How does a binder grip a surface that is greasy in one spot and charged in the next? The target, a cupin domain-containing protein, poses that problem. W65, I117 and P118 offer nonpolar surface, as do P96 and A97. Close by lie the acids D24, E34, E66 and E121, the bases R48 and R100, and the histidines H61 and H63. A good partner must cover the first group without stranding the second.

The binder is a nanobody, which reaches the target with three variable loops (CDR1, CDR2 and CDR3) and part of its framework. Every structure and every outcome described here is computed; nothing has been measured. Residue numbers simply count along each chain, not by an antibody scheme.

Target sequence: MSIETSRPVQQRTVETVSARAVTDEGAAQIQIREVFTGKDGAPTFAMRRFDVAPGGHTPFHVHAWEHEVYILDGEGELRLEDGVRPFKKGDALMVPAGVRHQFAGTQRGSLQFLCMIPVQENC

Starting binder sequence: QVQLQESGGGLVQPGGSLRLSCAASGRTIRGIIASWFRQAPGKEREFVAVAYPRGGRTFYADSVQGRFTVSRDDAKNTVYLQMNSLKPEDTAVYYCAIPEDDNLVLGPQYWGQGTQVTVSA

Modelled complex:
Amino acid sequence: MSIETSRPVQQRTVETVSARAVTDEGAAQIQIREVFTGKDGAPTFAMRRFDVAPGGHTPFHVHAWEHEVYILDGEGELRLEDGVRPFKKGDALMVPAGVRHQFAGTQRGSLQFLCMIPVQENC
Amino acid sequence: QVQLQESGGGLVQPGGSLRLSCAASGRTIRGIIASWFRQAPGKEREFVAVAYPRGGRTFYADSVQGRFTVSRDDAKNTVYLQMNSLKPEDTAVYYCAIPEDDNLVLGPQYWGQGTQVTVSA
């Protein structure tokens, strides 16, 4: 008899997930909630919620994994090396690995989005 | 302590080939993203290729698509970059990288010391 196969359904109300300030160089006025990640047993992608206060933004950076993003509320712009792409509530964006990018809110409004990235195995 | 050691760089004529290796220690690369970047003099470090941990998936910068092939040998804890049809524009220091953050929250990566590739007639 094996008991190692139980995989319970997990459910969270996102507002109960701890928010942490993103303090890395180049970030401003942005918080992350790790909704489900590999530490929770997610096998394929991690789901994160970002909250951006007015004037806030992610770093303008490049890395070797993609983002899939859905804008939950607010508006802003995706800044790229070769231009700027405005977005608003209901938009979805896919940023491939290796594309330098920054998500920025507006100076006056807040921005909320979901961001999915690949999961790495827990060690 | 995580360390990455690149090797295989050198001087090569246009149209030639090189194979780069990146040996990791202090952390297994099994199950994590491994990648190559490069930096030419006076330019920012730019993405070259990524080897995903599952399904043999890879992704390449447009400038190297079709000429470079990234691969991984998880048992040897090593990432490779096969570079064919080299051009003078490929001259750079090549770095391998793996993510610092298990959850990929931001972009921090461990970097190797780099290996020089020079393509000139």

In the starting model, binder residues I33, P99, L104 and Q109 all pack on target W65, while framework residues F37 and F47 cover the stretch around A64. Each round below changes the best design so far, called the baseline.

Round 1: I32R + I33F + Q109H

The trio is predicted to bind far better than the start, and it becomes the baseline. In CDR1, I33 packs on target W65 and P118, and its backbone hydrogen-bonds to Q120. F33 keeps all of this and also packs on Q120. Its neighbor, R32, still rests on Q120 as I32 does. In CDR3, Q109 touches W65, whereas H109 touches both W65 and H63. The larger aromatic surface of F33 probably helps, but the three mutations share the credit.

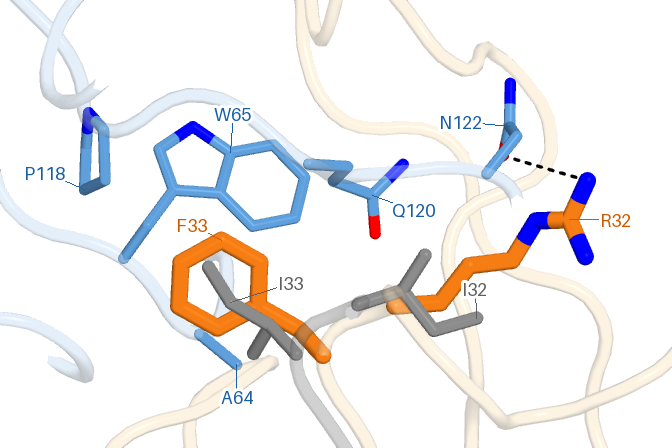
Close-up of I33F and I32R, with the old side chains in gray, the new ones in orange and target residues A64, W65, P118, Q120 and N122 in blue. Here and below, any dashes link polar atoms that lie close in one sampled model; the discussion ignores those that don't recur across predictions.

Round 2: V50L + L106P + G107Y

This combination ranks far lower, so the baseline stays. Before the change, V50 in CDR2 packs on target A64, L106 in CDR3 lies against V22, D24, P59 and H61, and G107 makes only light contact around H61 to H63 and W65. Afterward the model cannot place the binder with confidence, so no new contacts can be read. Tyrosine's bulk in place of glycine may be part of the trouble, though any of the three could contribute.

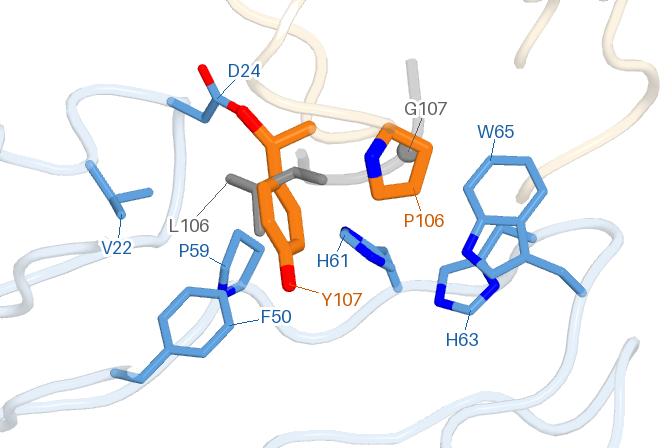
Close-up of L106P and G107Y, with target residues V22, D24, F50, P59, H61, H63 and W65.

Round 3: V105N

This single CDR3 mutation is favored by the calculation, and N105 joins the baseline. V105 packs on the target's I32 but offers nothing polar to its surroundings. N105 keeps that packing and adds hydrogen bonds to E34 and R48. A polar amide plausibly suits this charged pair better than a hydrocarbon does. The gain comes despite the loss of the salt bridge between binder E44 and target R100, and of L104's packing on I117.

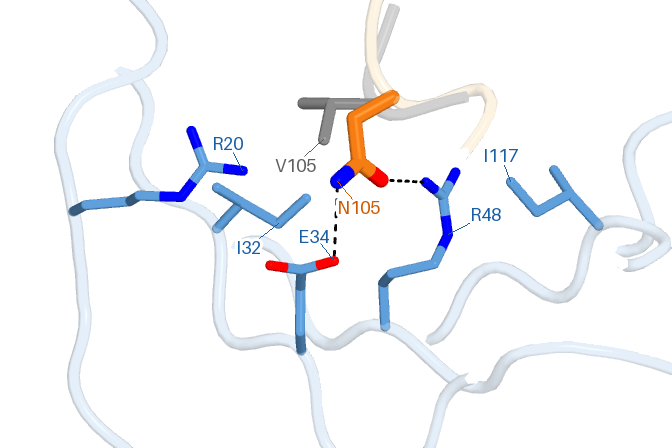
Close-up of V105N, with target residues R20, I32, E34, R48 and I117.

Round 4: R30K + S35I + R54N

These mutations are expected to hurt badly, and the baseline is kept. R30 and S35, both in CDR1, have only slight contact with target C123 and A64. R54 in CDR2 does more, packing on E121 and forming a salt bridge with it. The altered binder has no reliable modelled position. Asparagine carries no charge to pair with E121, which may matter here, but the round does not separate the three.

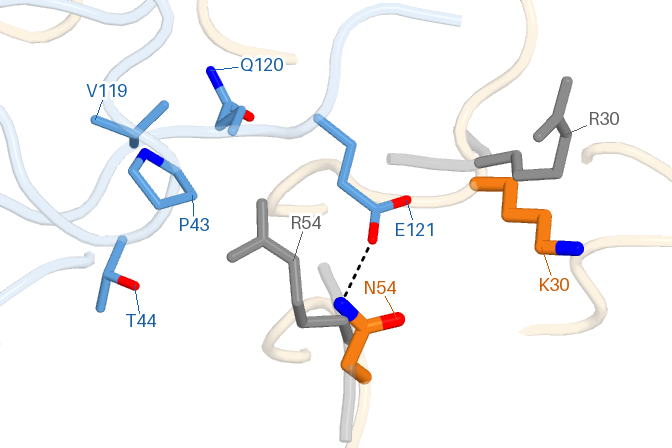
Close-up of R54N and R30K, with target residues P43, T44, V119, Q120 and E121.

Round 5: F59L + L104V + L106G

The calculation strongly disfavors this set, and the baseline stands. F59 in CDR2 packs on target P96 and A97, while L59 only grazes A97. L104 packs on W65, P118 and Q120, but V104 sits against E34 instead, with a backbone hydrogen bond to R48. G106 gives up L106's packing on D24, and N105 loses its hydrogen bonds to E34 and R48. All three replacements are smaller, so lost nonpolar surface is a reasonable suspect.

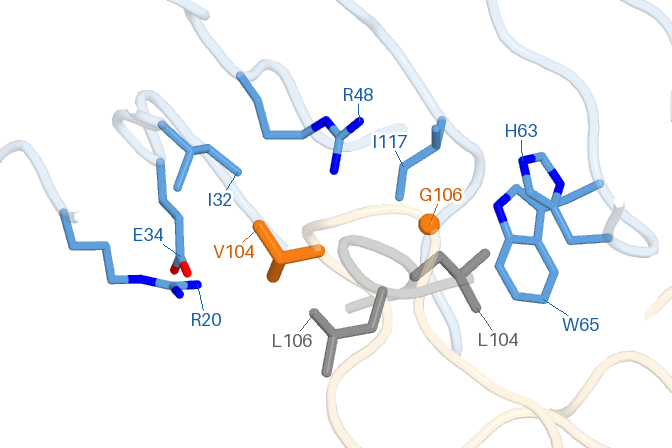
Close-up of L104V and L106G, the old binder laid onto the new pose, with target residues R20, I32, E34, R48, H63, W65 and I117.

Round 6: L104P

Tested alone, this mutation ranks lower, and L104 stays in the baseline. The leucine packs on target W65, P118 and Q120; the proline meets I117 instead. Binder E44 regains its salt bridge with R100, but R54 loses the one with E121. The likely cost is the leucine's nonpolar cover over W65.

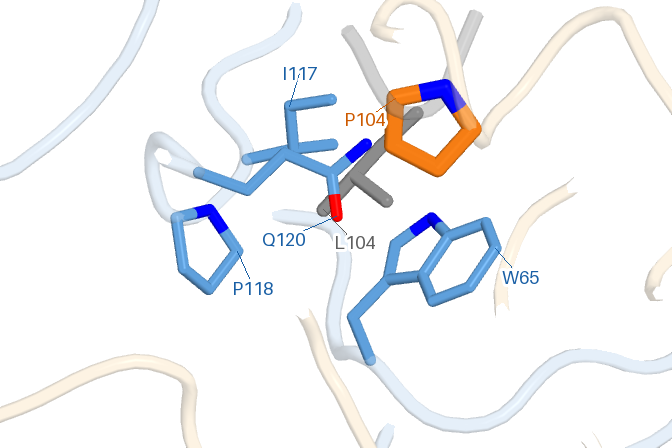
Close-up of L104P, with target residues W65, I117, P118 and Q120.

Round 7: L106A

This lone truncation is predicted to bind far worse, and it is not carried forward. L106 packs on target D24, which A106 just brushes. Nearby, the backbone hydrogen bond to Q120 passes from D102 to D101. Alanine has less side chain to offer, yet these modest changes do not account for so large a drop.

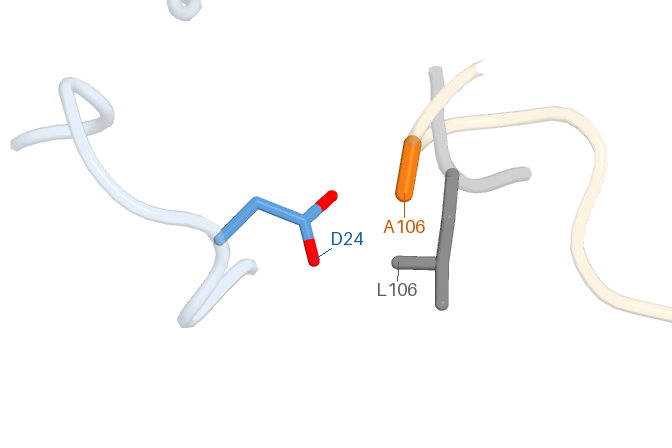
Close-up of L106A, with target residue D24.

Round 8: R32Y + S35W + N105R

The result ranks far lower, leaving the baseline unchanged. In the baseline, R32 packs on target Q120, S35 lightly touches A64, and N105 holds E34 and R48. With all three replaced, the modelled pose is too uncertain to interpret. Tryptophan is much larger than serine, so crowding at position 35 is one possible cause.

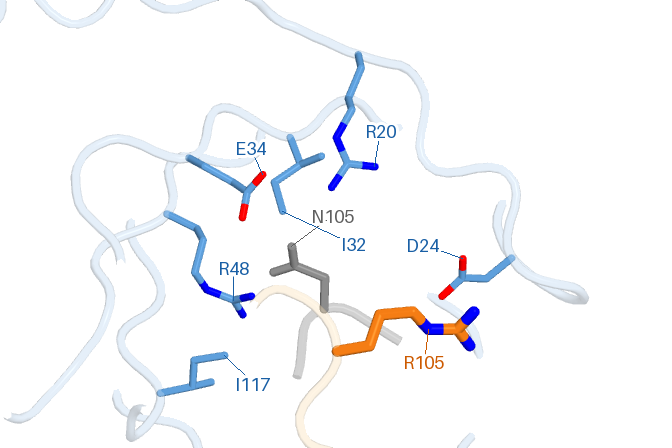
Close-up of N105R, the variant laid onto the earlier design's pose, with target residues R20, D24, I32, E34, R48 and I117.

Round 9: S35W + N105R + L106G

Here too the calculation predicts much weaker binding, and the baseline remains. S35W and N105R return, now with L106G, which removes the side chain that packs on target D24. Again there is no dependable pose. R105 would bring a positive charge toward R48, a plausible penalty even with E34 nearby, but its share cannot be isolated.

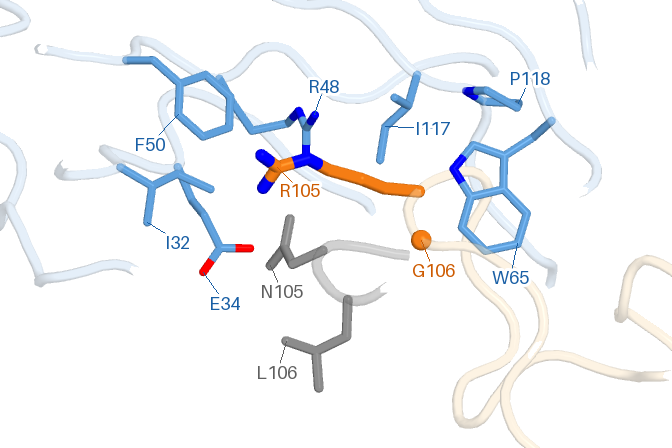
Close-up of N105R and L106G, the variant laid onto the earlier design's pose, with target residues I32, E34, R48, F50, W65, I117 and P118.

Round 10: G31H + R54H + H109M

This trio is expected to hurt severely, and none of it is kept. G31 shares a backbone-to-backbone hydrogen bond with target E121; H31 packs on E121 instead. R54's salt bridge with E121 disappears, and H54 finds no lasting partner. M109 still packs on W65 but leaves H63. Losing the arginine's charge opposite E121 may be one cause among several.

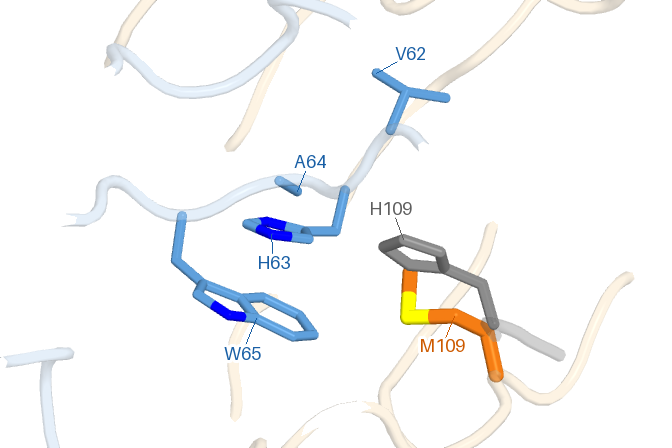
Close-up of H109M, with target residues V62, H63, A64 and W65.

Round 11: G107Q

On its own, this CDR3 mutation is predicted to bind far worse, so G107 stays. The glycine lightly touches target D24, H61, V62, H63 and W65, while Q107 reaches only D24 and H61. P99 and L106 even gain packing, on Q120 and V22. The contacts do not explain the size of the fall, though a loop that needs a very small residue here would fit.

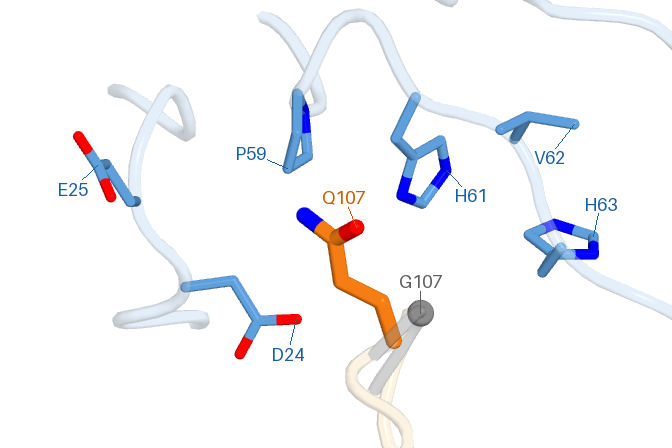
Close-up of G107Q, with target residues D24, E25, P59, H61, V62 and H63.

Round 12: L104A + N105S + L106I

The calculation disfavors this group by a wide margin, and the baseline holds. A104 keeps W65 but gives up P118 and Q120. S105 loses the side-chain hydrogen bonds to E34 and R48, leaving a backbone one to R48. I106, by contrast, gains packing on V22, F50 and P59. Those gains evidently do not offset the rest, and the smaller side chain at 104 may contribute.

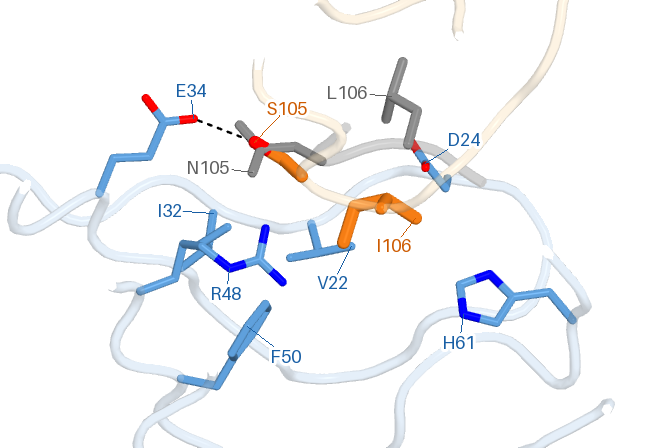
Close-up of N105S and L106I, with target residues V22, D24, I32, E34, R48, F50 and H61.

Round 13: R32I + L106A + P108S

This set ranks higher and becomes the new baseline. I32, the starting residue, packs on target Q120 just as R32 does. A106 lightly touches D24 and W65, and neither P108 nor S108 has a steady contact. L106A alone fares far worse in round 7, so its partners seem to change its effect. The contacts do not show how.

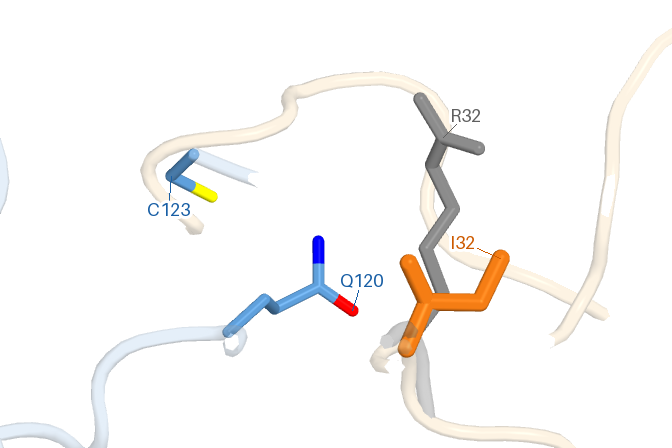
Close-up of R32I, with target residues Q120 and C123.

Round 14: I32F + N103D + N105S

The trio is predicted to bind worse, and the baseline is retained. F32 still packs on target Q120. N103 lightly touches K39 and I117, but D103 lies close to E34, where two negative charges probably repel. S105 only skims its neighbors, without N105's hydrogen bonds to E34 and R48. The blame cannot be divided among the three.

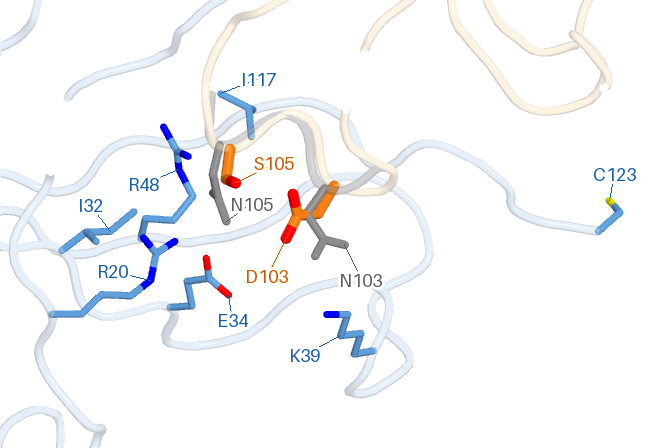
Close-up of N105S and N103D, with target residues R20, I32, E34, K39, R48, I117 and C123.

Round 15: I32M

This mutation ranks level with the baseline, so I32 is kept. Both side chains pack on target Q120, and both are nonpolar and similar in size, which fits the lack of any clear change.

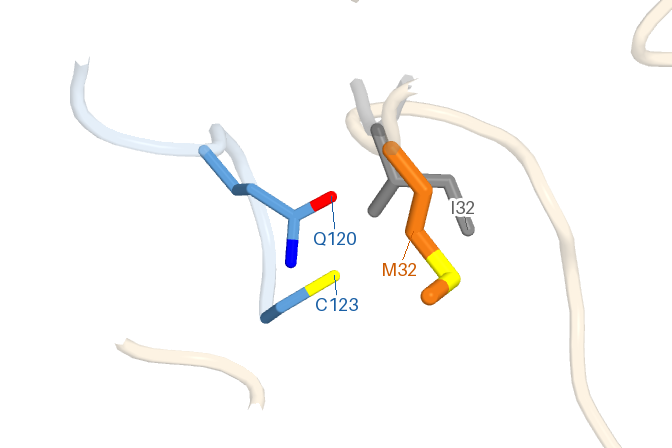
Close-up of I32M, with target residues Q120 and C123.

The best design overall is therefore the one from round 13, predicted to bind far better than the start. It differs from the start by I33F, V105N, L106A, P108S and Q109H.

Final binder sequence: QVQLQESGGGLVQPGGSLRLSCAASGRTIRGIFASWFRQAPGKEREFVAVAYPRGGRTFYADSVQGRFTVSRDDAKNTVYLQMNSLKPEDTAVYYCAIPEDDNLNAGSHYWGQGTQVTVSA

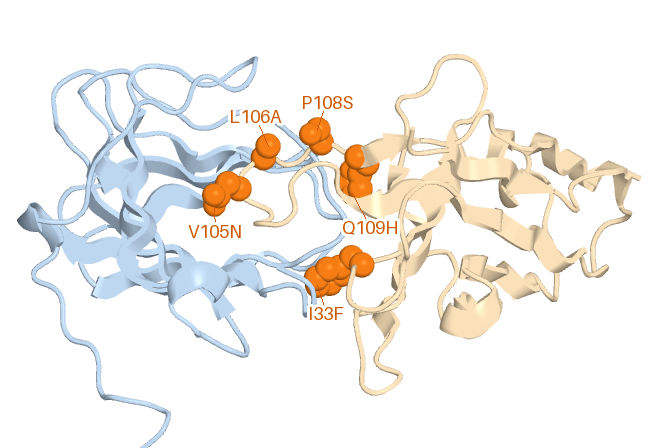
The whole final complex, with the target in pale blue, the binder in pale orange and the side chains that differ from the start as orange spheres.

What this target wants from a binder

The predictions favor nonpolar cover over target W65 and its neighbors. Leucine at binder position 104 is the best supported choice: proline alone ranks lower, and valine and alanine appear only in losing combinations. F33 and H109 also meet W65, but they arrive together, so their separate worth is unknown. F59, on P96 and A97, looks worth keeping, though its only replacement is tested in company.

Beside that patch, the charged residues call for polar partners. Asparagine at 105 beats valine in a clean test, reaching E34 and R48; serine and arginine there appear only in groups that fall. An arginine at 54 suits E121, and both sets that remove it do badly.

Small residues seem to matter where the binder runs close. Glycine at 107 is favored over glutamine in isolation, and bulky replacements for S35 occur only in losing sets. Position 32 is more forgiving, with isoleucine and methionine about equal. Position 106 depends on context: alanine hurts alone yet belongs to the best design.

The predictions therefore advise against shrinking L104, placing an acid near E34, or filling the space at G107. Where mutations travel together, test them singly before trusting the lesson.